The target is the sulfur carrier protein TusA from Enterobacterales.

Target sequence: MILNLIGLRCPEPIMVIRKTIRNIKKNEKILVLSDDPATKRDIPNFCYFMEHQLLKHEITIKPYRFLLKKGL

Starting antibody Fv, numbered sequentially along each chain: VH: EVQLVESGGGLVQPGGSLRLSCAASGFTLSKYFIHWVRQAPGKGLEWVASIYSIIGGTSYADSVKGRFTISADTSKNTAYLQMNSLRAEDTAVYYCARYQDSVDDMSIPLGYWGQGTLVTVSS VL: DIQMTQSPSSLSASVGDRVTITCRASQSIGDYLAWYQQKPGKAPKLLIYSASTLQSGVPSRFSGSRSGTDFTLTISSLQPEDFATYYCQQGGTSGPEVTFGQGTKVEIK

The predicted pose of the binder on its target:
């Protein structure tokens, strides 16, 4: 699943990710695209605190990319 | 089977309008980026427009901005390209395309293409 | 935005030749580049994504590589069915927007 959050700004990216990940199965993956600088910190923190895996990310070129795997 | 079928091409006069359709089967269209890519006779590929229905996002090439509108009808699993104020340089084969899923890769290459529909803008 | 400069615009080669096509991005795009083959009257076909990953069902004579912003498609031993036009494309690095190179026509002698 690809989730395009380009153009969204804090707090909207995290709100959309949280809603999306609640509706998928454990071990399912989401590729998140964003261009909000806040997501560089917010998405890794979300994964850490919500016990999801951040498998890969790319933040040195736009759009930023985050490959998430649902834990709980 | 993932399939994309374009329709609605034809001959139209400059300044006229035309609506292209991209009928999708084998997947839920609203869950993916859908792209329109055109190719003028004897020329290369040119991206035209994209839609991602989950967040209502659309994008357009500068050459068509203000004249073309991309949309989707989720009940018909179909994307549309409304083309207004057509010009001779809009003459092309128009393809719709969808990215290929890759769960361990952060690229989104265009793995699925329709056969194309020809639009000719001529007086 | 990102420009993709592809070279050469055309080439002629014999069956069995090694063919090399180059694409340069106007800025860093990481490994997010795809290569397509297009035959006359047909839609493009994906060959390579992520700069070097071969698409399923594509013959192993095709390969891709990256050096900085320069990308290369190589056909190790040209076959008659490889007569086509080849395009590079930045693979989704700008979200919904995509940019193609201008194409390279490969003609078989």
């Amino acid at each position: 699943m690809i989730l395009n959050l380009i153009g969204l700004r804090c707090p909207e990216p995290i709100m959309v990710i949280r809603k999306t990940i609640r509706n998928i199965k454990k071990n399912e993956k989401i590729l998140v695209l964003s261009d909000d600088p806040a997501t560089k910190r917010d998405i890794p923190n979300f994964c850490y605190f919500m016990e999801h895996q951040l498998l890969k990310h790319e933040i040195t070129i736009k759009p930023y990319r985050f490959l998430l795997k649902k834990g709980l | 089977e993932v399939q994309l079928v374009e329709s609605g091409g034809g001959l139209v006069q400059p300044g006229g309008s035309l609506r292209l359709s991209c009928a999708a089967s084998g997947f839920t269209l609203s869950k993916y980026f859908i792209h329109w890519v055109r190719q003028a006779p004897g020329k290369g590929l040119e991206w035209v427009a994209s839609i991602y229905s989950i967040i209502g996002g659309t994008s357009y090439a500068d050459s068509v901005k203000g004249r073309f509108t991309i949309s989707a009808d989720t009940s018909k699993n179909t994307a549309y390209l409304q083309m207004n104020s057509l010009r001779a340089e809009d003459t092309a084969v128009y393809y719709c395309a969808r990215y290929q899923d890759s769960v361990d890769d952060m690229s989104i290459p265009l793995g699925y293409w329709g056969q194309g529909t020809l639009v000719t803008v001529s007086s | 935005d990102i420009q993709m400069t592809q070279s050469p615009s055309s080439l002629s080669a014999s069956v069995g030749d090694r063919v090399t096509i180059t694409c340069r991005a106007s800025q860093s795009i990481g490994d997010y580049l795809a290569w397509y083959q297009q035959k006359p009257g047909k839609a493009p076909k994906l060959l390579i994504y992520s700069a070097s990953t071969l698409q399923s069902g594509v013959p192993s004579r095709f390969s891709g590589s990256r050096s900085g912003t320069d990308f290369t498609l190589t056909i190790s031993s040209l076959q008659p069915e490889d007569f086509a036009t080849y395009y590079c494309q930045q693979g989704g690095t700008s979200g919904p927007e995509v940019t193609f190179g201008q194409g390279t026509k490969v003609e078989i002698k």

All structures and outcomes here are computational predictions, and real binding may differ.

What happens when VH isoleucine 108 goes to methionine in CDR-H3 and VL glycine 92 to serine in CDR-L3? The pair is computed to be unfavorable. Originally, VH Ile108 rests against the target's Ile2, and the VL Gly92 backbone hydrogen-bonds to the target's Arg65. The candidate cannot be placed reliably, so neither edit can be singled out. The starting sequence remains the working design.

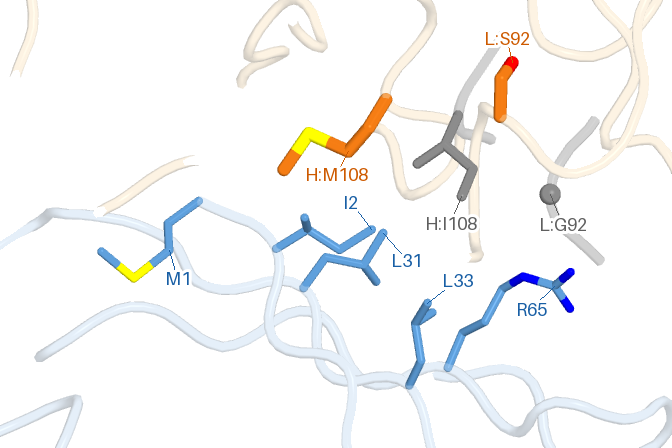
VH isoleucine 108 to methionine and VL glycine 92 to serine are shown near target Ile2, Leu31, Leu33 and Arg65, with old side chains gray, new ones orange and target residues blue. Throughout, dashed lines are the polar contacts of just the one model drawn; only those that persist from model to model count as bonds in the text.

How does VH aspartate 104 to glutamate, in CDR-H3, fare? It is computed to be favorable and enters the working design. Both residues form a salt bridge with the target's Lys29 and a backbone hydrogen bond to its Lys56, but glutamate also lies against Lys29. Its extra methylene probably lets it pack while keeping the charges paired. A backbone hydrogen bond from VL Gly91 to target Arg65 is lost.

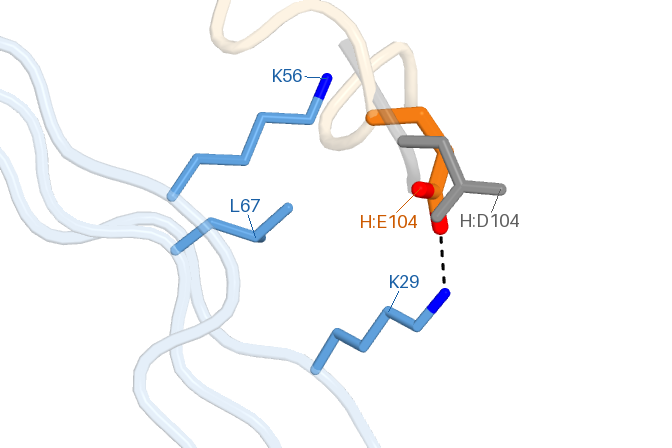
VH aspartate 104 to glutamate is shown with target Lys29, Lys56 and Leu67.

What about VH isoleucine 55 to leucine in CDR-H2, together with VL glycine 92 to leucine? The result is computed to be neutral, and neither edit is kept. VH residue 55 trades the target's helical Val16 for its Leu3. VL residue 92 goes from grazing target Pro63 to meeting Leu33, and VH Ile54 picks up target Met1. The nonpolar contacts seem to be rearranged without net benefit.

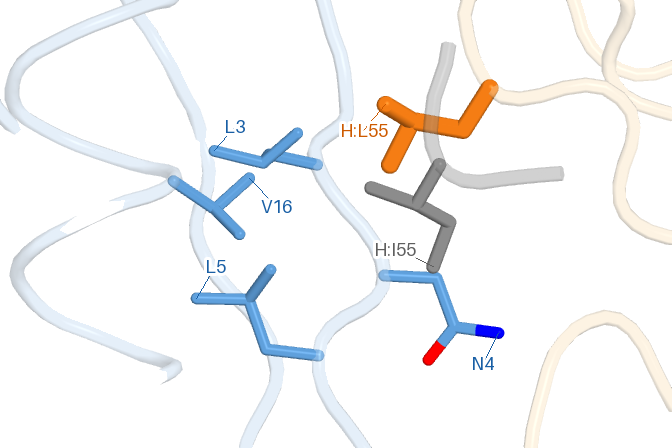
VH isoleucine 55 to leucine is shown with target Leu3, Asn4, Leu5 and Val16.

What does VH tyrosine 52 to phenylalanine do in CDR-H2? This edit is computed to be neutral, so tyrosine stays. Tyrosine hydrogen-bonds to the backbone of the target's Ile2 and touches its Leu3, whereas phenylalanine, lacking the hydroxyl, sits against target Asn4. That hydrogen bond apparently adds little, perhaps because water can satisfy the same groups.

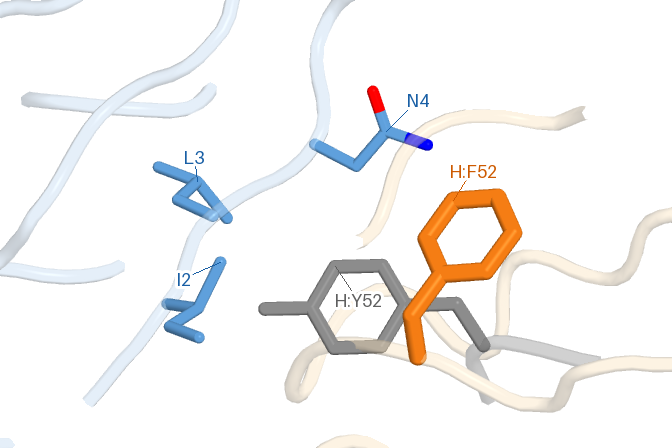
VH tyrosine 52 to phenylalanine is shown with target Ile2, Leu3 and Asn4.

How do VH aspartate 105 to asparagine and VH isoleucine 108 to glutamate, both in CDR-H3, work out? Together they are computed to be strongly unfavorable and are discarded. VH Asp105 only brushes the target's Lys56, while VH Ile108 contacts its Ile2. No dependable arrangement emerges for the candidate. A carboxylate beside a greasy side chain is a plausible cause, though losing the charge near Lys56 could also matter.

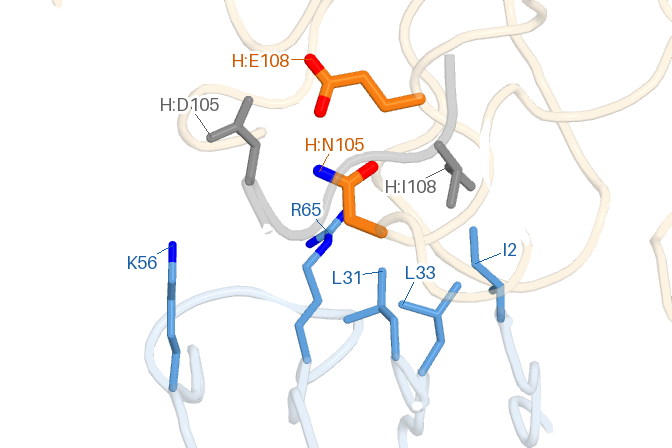
VH aspartate 105 to asparagine and isoleucine 108 to glutamate are laid onto the earlier design's pose, near target Ile2, Leu31, Leu33 and Lys56.

What if VH phenylalanine 33 goes to glutamine in CDR-H1 and VL glycine 92 to leucine? The combination is computed to be favorable, and both edits carry forward. Where phenylalanine simply leans on the target's Asn4, glutamine hydrogen-bonds to it, amide to amide. VH Tyr52 also gains a bond to that asparagine's backbone. VL Leu92 covers the target's loop residues Ile61 and Pro63, where glycine only skimmed Pro63. This leucine appeared in a neutral pair earlier, so its own contribution is uncertain.

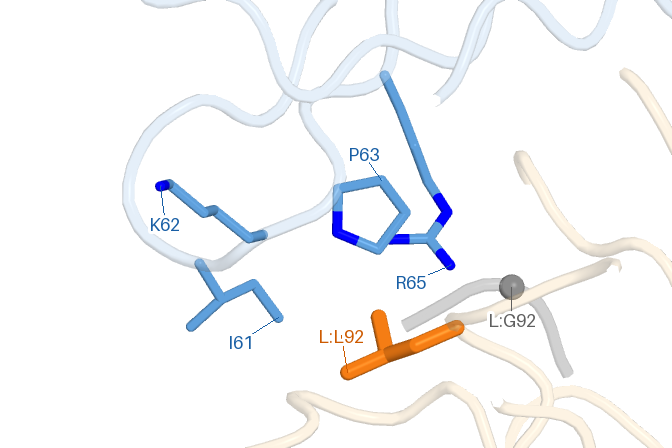
VL glycine 92 to leucine is shown with target Ile61, Lys62, Pro63 and Arg65.

What comes of VL glycine 30 to arginine in CDR-L1 with VL proline 96 to tyrosine in CDR-L3? These edits are computed to be favorable and join the working design. Glycine hardly reaches the target's Ile61, but arginine lies along it, forms a salt bridge with target Glu58 and hydrogen-bonds to Thr60. Tyrosine reaches target Ile6, where proline had no lasting contact. Elsewhere, VH Ile55 meets target Leu5 and the VL Gly95 backbone bonds to Asn4, while VL Tyr32 leaves Ile61. Both larger side chains probably help by reaching underused surface.

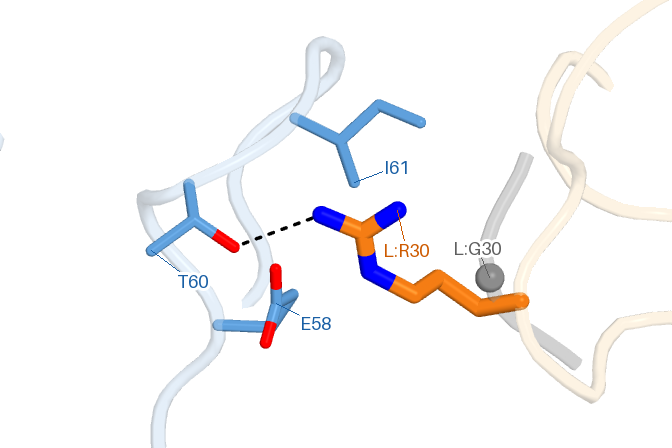
VL glycine 30 to arginine is shown with target Glu58, Thr60 and Ile61.

What is the effect of VH tyrosine 99 to arginine in CDR-H3? It is computed to be highly unfavorable, and tyrosine is retained. The ring lies against the target's Ile2, whereas with arginine the complex has no trustworthy model. A flexible, charged side chain is probably a poor substitute for an aromatic face at this nonpolar spot.

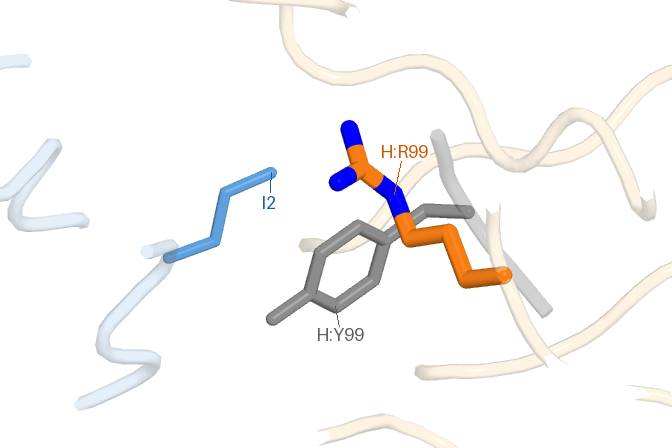
VH tyrosine 99 to arginine is shown with target Ile2.

How does the design respond to VH isoleucine 55 to asparagine plus VH isoleucine 108 to tyrosine? The candidate is computed to be unfavorable and is set aside. VH residue 55 swaps its nonpolar contact with the target's Leu5 for a hydrogen bond to the Asn4 backbone. VH Tyr108 keeps target Ile2 and adds Leu33. These gains may not repay the lost packing, or the ring may fit awkwardly; the pair leaves this open.

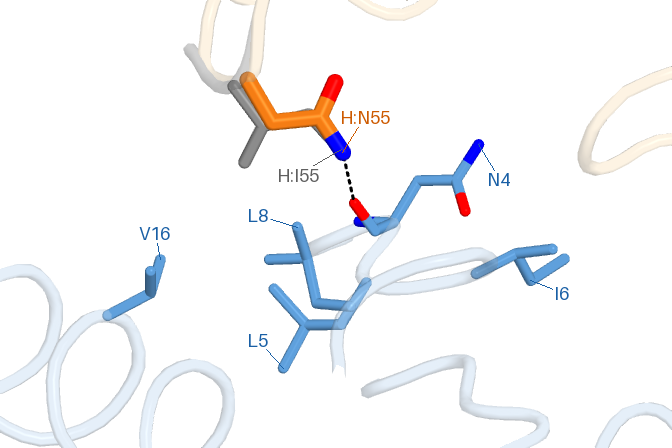
VH isoleucine 55 to asparagine is shown with target Asn4, Leu5, Ile6, Leu8 and Val16.

What about VL leucine 92 to isoleucine and VL glycine 95 to serine, both in CDR-L3? They are computed to be unfavorable, leaving the working design unchanged. Isoleucine keeps the target's Pro63 but loses leucine's contact with Ile61 and its backbone hydrogen bond to Arg65. Serine loses glycine's backbone bond to target Asn4 and only grazes Asn4 and Ile6. Although VL Tyr32 regains target Ile61 and VH Ile108 gains Leu33, VH Ile55 leaves Leu5. Branching nearer the backbone, or replacing a flexible glycine, may distort the loop.

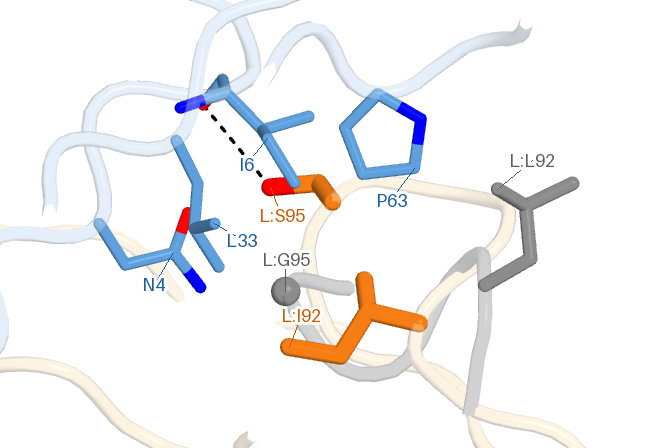
VL leucine 92 to isoleucine and glycine 95 to serine are shown near target Asn4, Ile6, Leu33 and Pro63, with the old binder laid onto the new pose.

What happens in CDR-L1 with VL serine 28 to methionine and VL tyrosine 32 to aspartate? This pair is computed to be unfavorable and is dropped. Either side chain at VL 28 scarcely meets the target's Ile61. VL Tyr32 rests on target Arg65, which aspartate hardly reaches despite its opposite charge. VH Met106 also shifts from target His57 and Leu67 toward Glu58. The ring's broad contact with arginine may be worth more than a short acidic group.

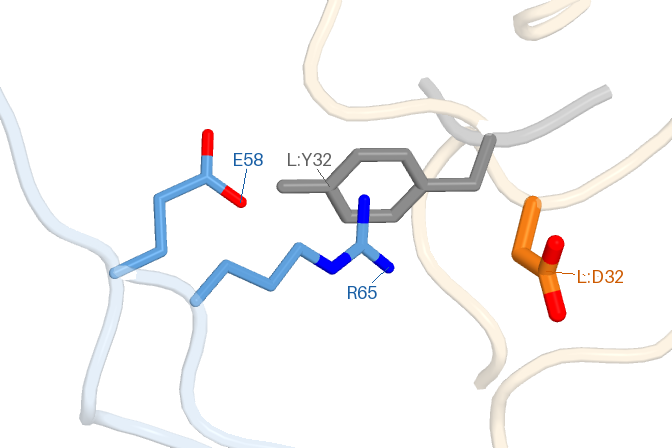
VL tyrosine 32 to aspartate is shown with target Glu58 and Arg65.

How do VH aspartate 101 to isoleucine in CDR-H3 and VL tyrosine 96 to tryptophan fare? The outcome is computed to be unfavorable, so neither is adopted. Isoleucine settles against the target's Met1 and Ile2, which aspartate only brushed. Tryptophan keeps target Ile6 and adds hydrogen bonds to Asn4 and the Ile6 backbone. However, VH Tyr52 loses its bond to target Asn4, VH Val103 leaves Leu31, and VH Glu104 stops packing against Lys29. The local gains may come at the expense of the wider fit.

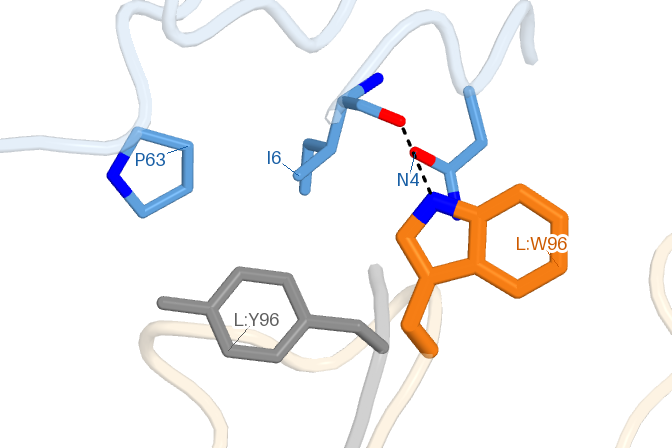
VL tyrosine 96 to tryptophan is shown with target Asn4, Ile6 and Pro63.

What does VL leucine 92 to lysine do? The edit is computed to be strongly unfavorable, and leucine stays. Lysine gives up the target's Ile61 and the backbone bond to Arg65, keeping only a faint touch on Pro63. The backbone bonds from VL Gly91 to target Arg65 and VL Gly95 to target Asn4 also disappear. A positive charge likely suits neither this nonpolar patch nor the nearby target Lys62 and Arg65.

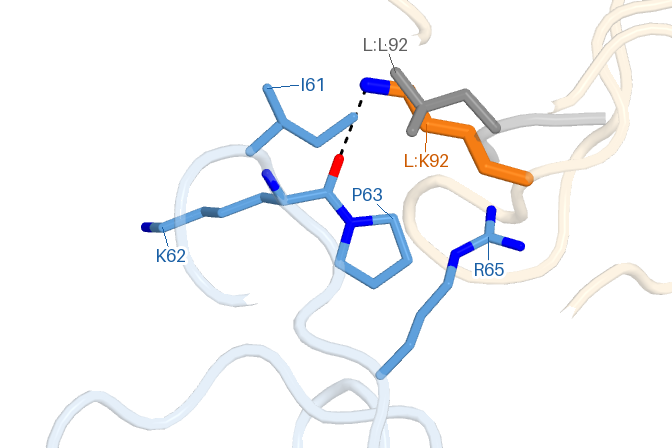
VL leucine 92 to lysine is shown with target Ile61, Lys62, Pro63 and Arg65.

What if VH glutamine 100 goes to serine and VH isoleucine 108 to leucine, both in CDR-H3? The candidate is computed to be favorable and becomes the working design. Leucine extends the contact with target Ile2 to the strand residues Leu31 and Leu33. Serine just grazes Ile2, where glutamine made no stable contact. VL Tyr96 gains target Pro63 and a hydrogen bond to Asp35, while VH Met106 loses His57 and Leu67. Leucine's shape may suit this nonpolar patch, though serine could help by making room.

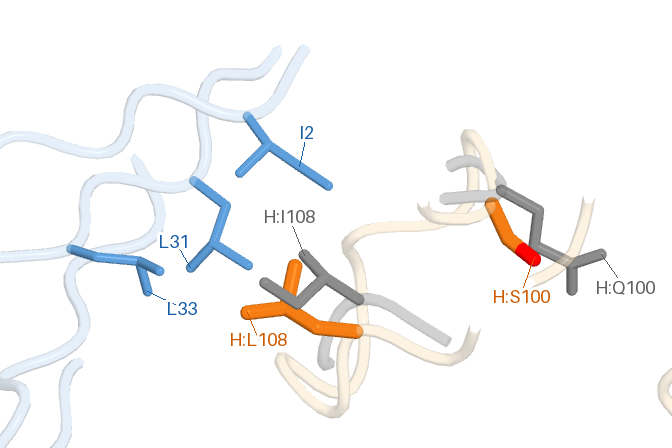
VH glutamine 100 to serine and isoleucine 108 to leucine are shown with target Ile2, Leu31 and Leu33.

What comes of VH tyrosine 52 to phenylalanine when paired with VH proline 109 to threonine in CDR-H3? Together they are computed to be favorable, and both are kept. Phenylalanine holds the target's Leu3 and Asn4 without tyrosine's bond to the Asn4 backbone. Neither residue at VH 109 steadily contacts the target. VH Met106 recovers target His57 and Leu67 and VH Ile55 gains Val16, while VH Leu108 leaves Leu31. Phenylalanine alone was neutral in an earlier design, so threonine may act through loop shape, but the contacts do not settle this.

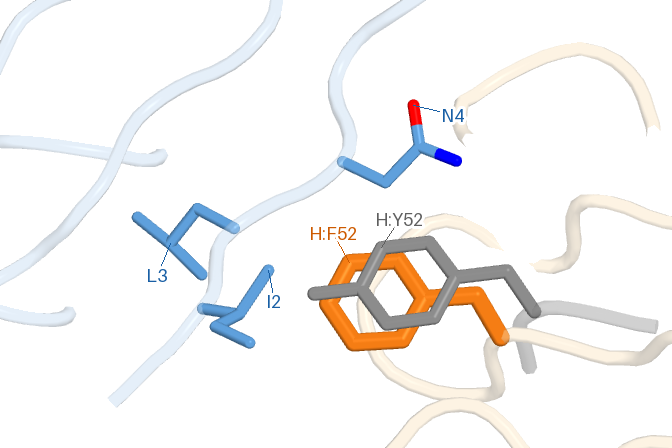
VH tyrosine 52 to phenylalanine is shown with target Ile2, Leu3 and Asn4.

This candidate is the best overall, with a confidently modelled interface, and is computed to be far more favorable than the start. It carries VH Gln33, Phe52, Ser100, Glu104, Leu108 and Thr109, and VL Arg30, Leu92 and Tyr96.

Final design: VH: EVQLVESGGGLVQPGGSLRLSCAASGFTLSKYQIHWVRQAPGKGLEWVASIFSIIGGTSYADSVKGRFTISADTSKNTAYLQMNSLRAEDTAVYYCARYSDSVEDMSLTLGYWGQGTLVTVSS VL: DIQMTQSPSSLSASVGDRVTITCRASQSIRDYLAWYQQKPGKAPKLLIYSASTLQSGVPSRFSGSRSGTDFTLTISSLQPEDFATYYCQQGLTSGYEVTFGQGTKVEIK

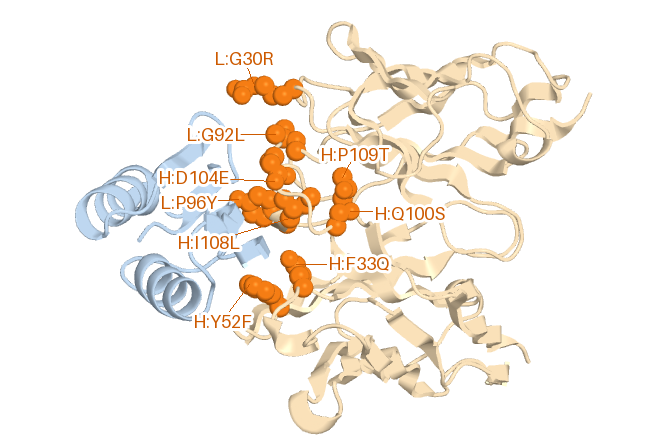
The whole final complex is shown with the target pale blue, the binder pale orange and side chains that differ from the start as orange spheres.

What, then, does TusA want from a binder? The predictions favor nonpolar cover for its strands: VH Tyr99, Val103 and Leu108 around target Ile2, VH Met106 across target Leu31 and Leu67, and VH Phe52 and Ile55 over target Leu3 and Leu5. They also favor polar partners with enough reach: VH Glu104 for target Lys29, VH Gln33 for Asn4, VL Arg30 for Glu58 and Thr60, and VL Tyr96 for Asp35. Target Ile61 suits leucine at VL 92, while target Arg65 takes the VL Tyr32 ring and backbone hydrogen bonds from both CDR3 loops. Many of these preferences rest on paired edits and remain tentative.

The predictions most clearly disfavor a positive charge at VH 99 or VL 92 and, less certainly, an acid at VH 108 or VL 32. They also caution against edits that add local contacts while disrupting established packing and backbone bonds.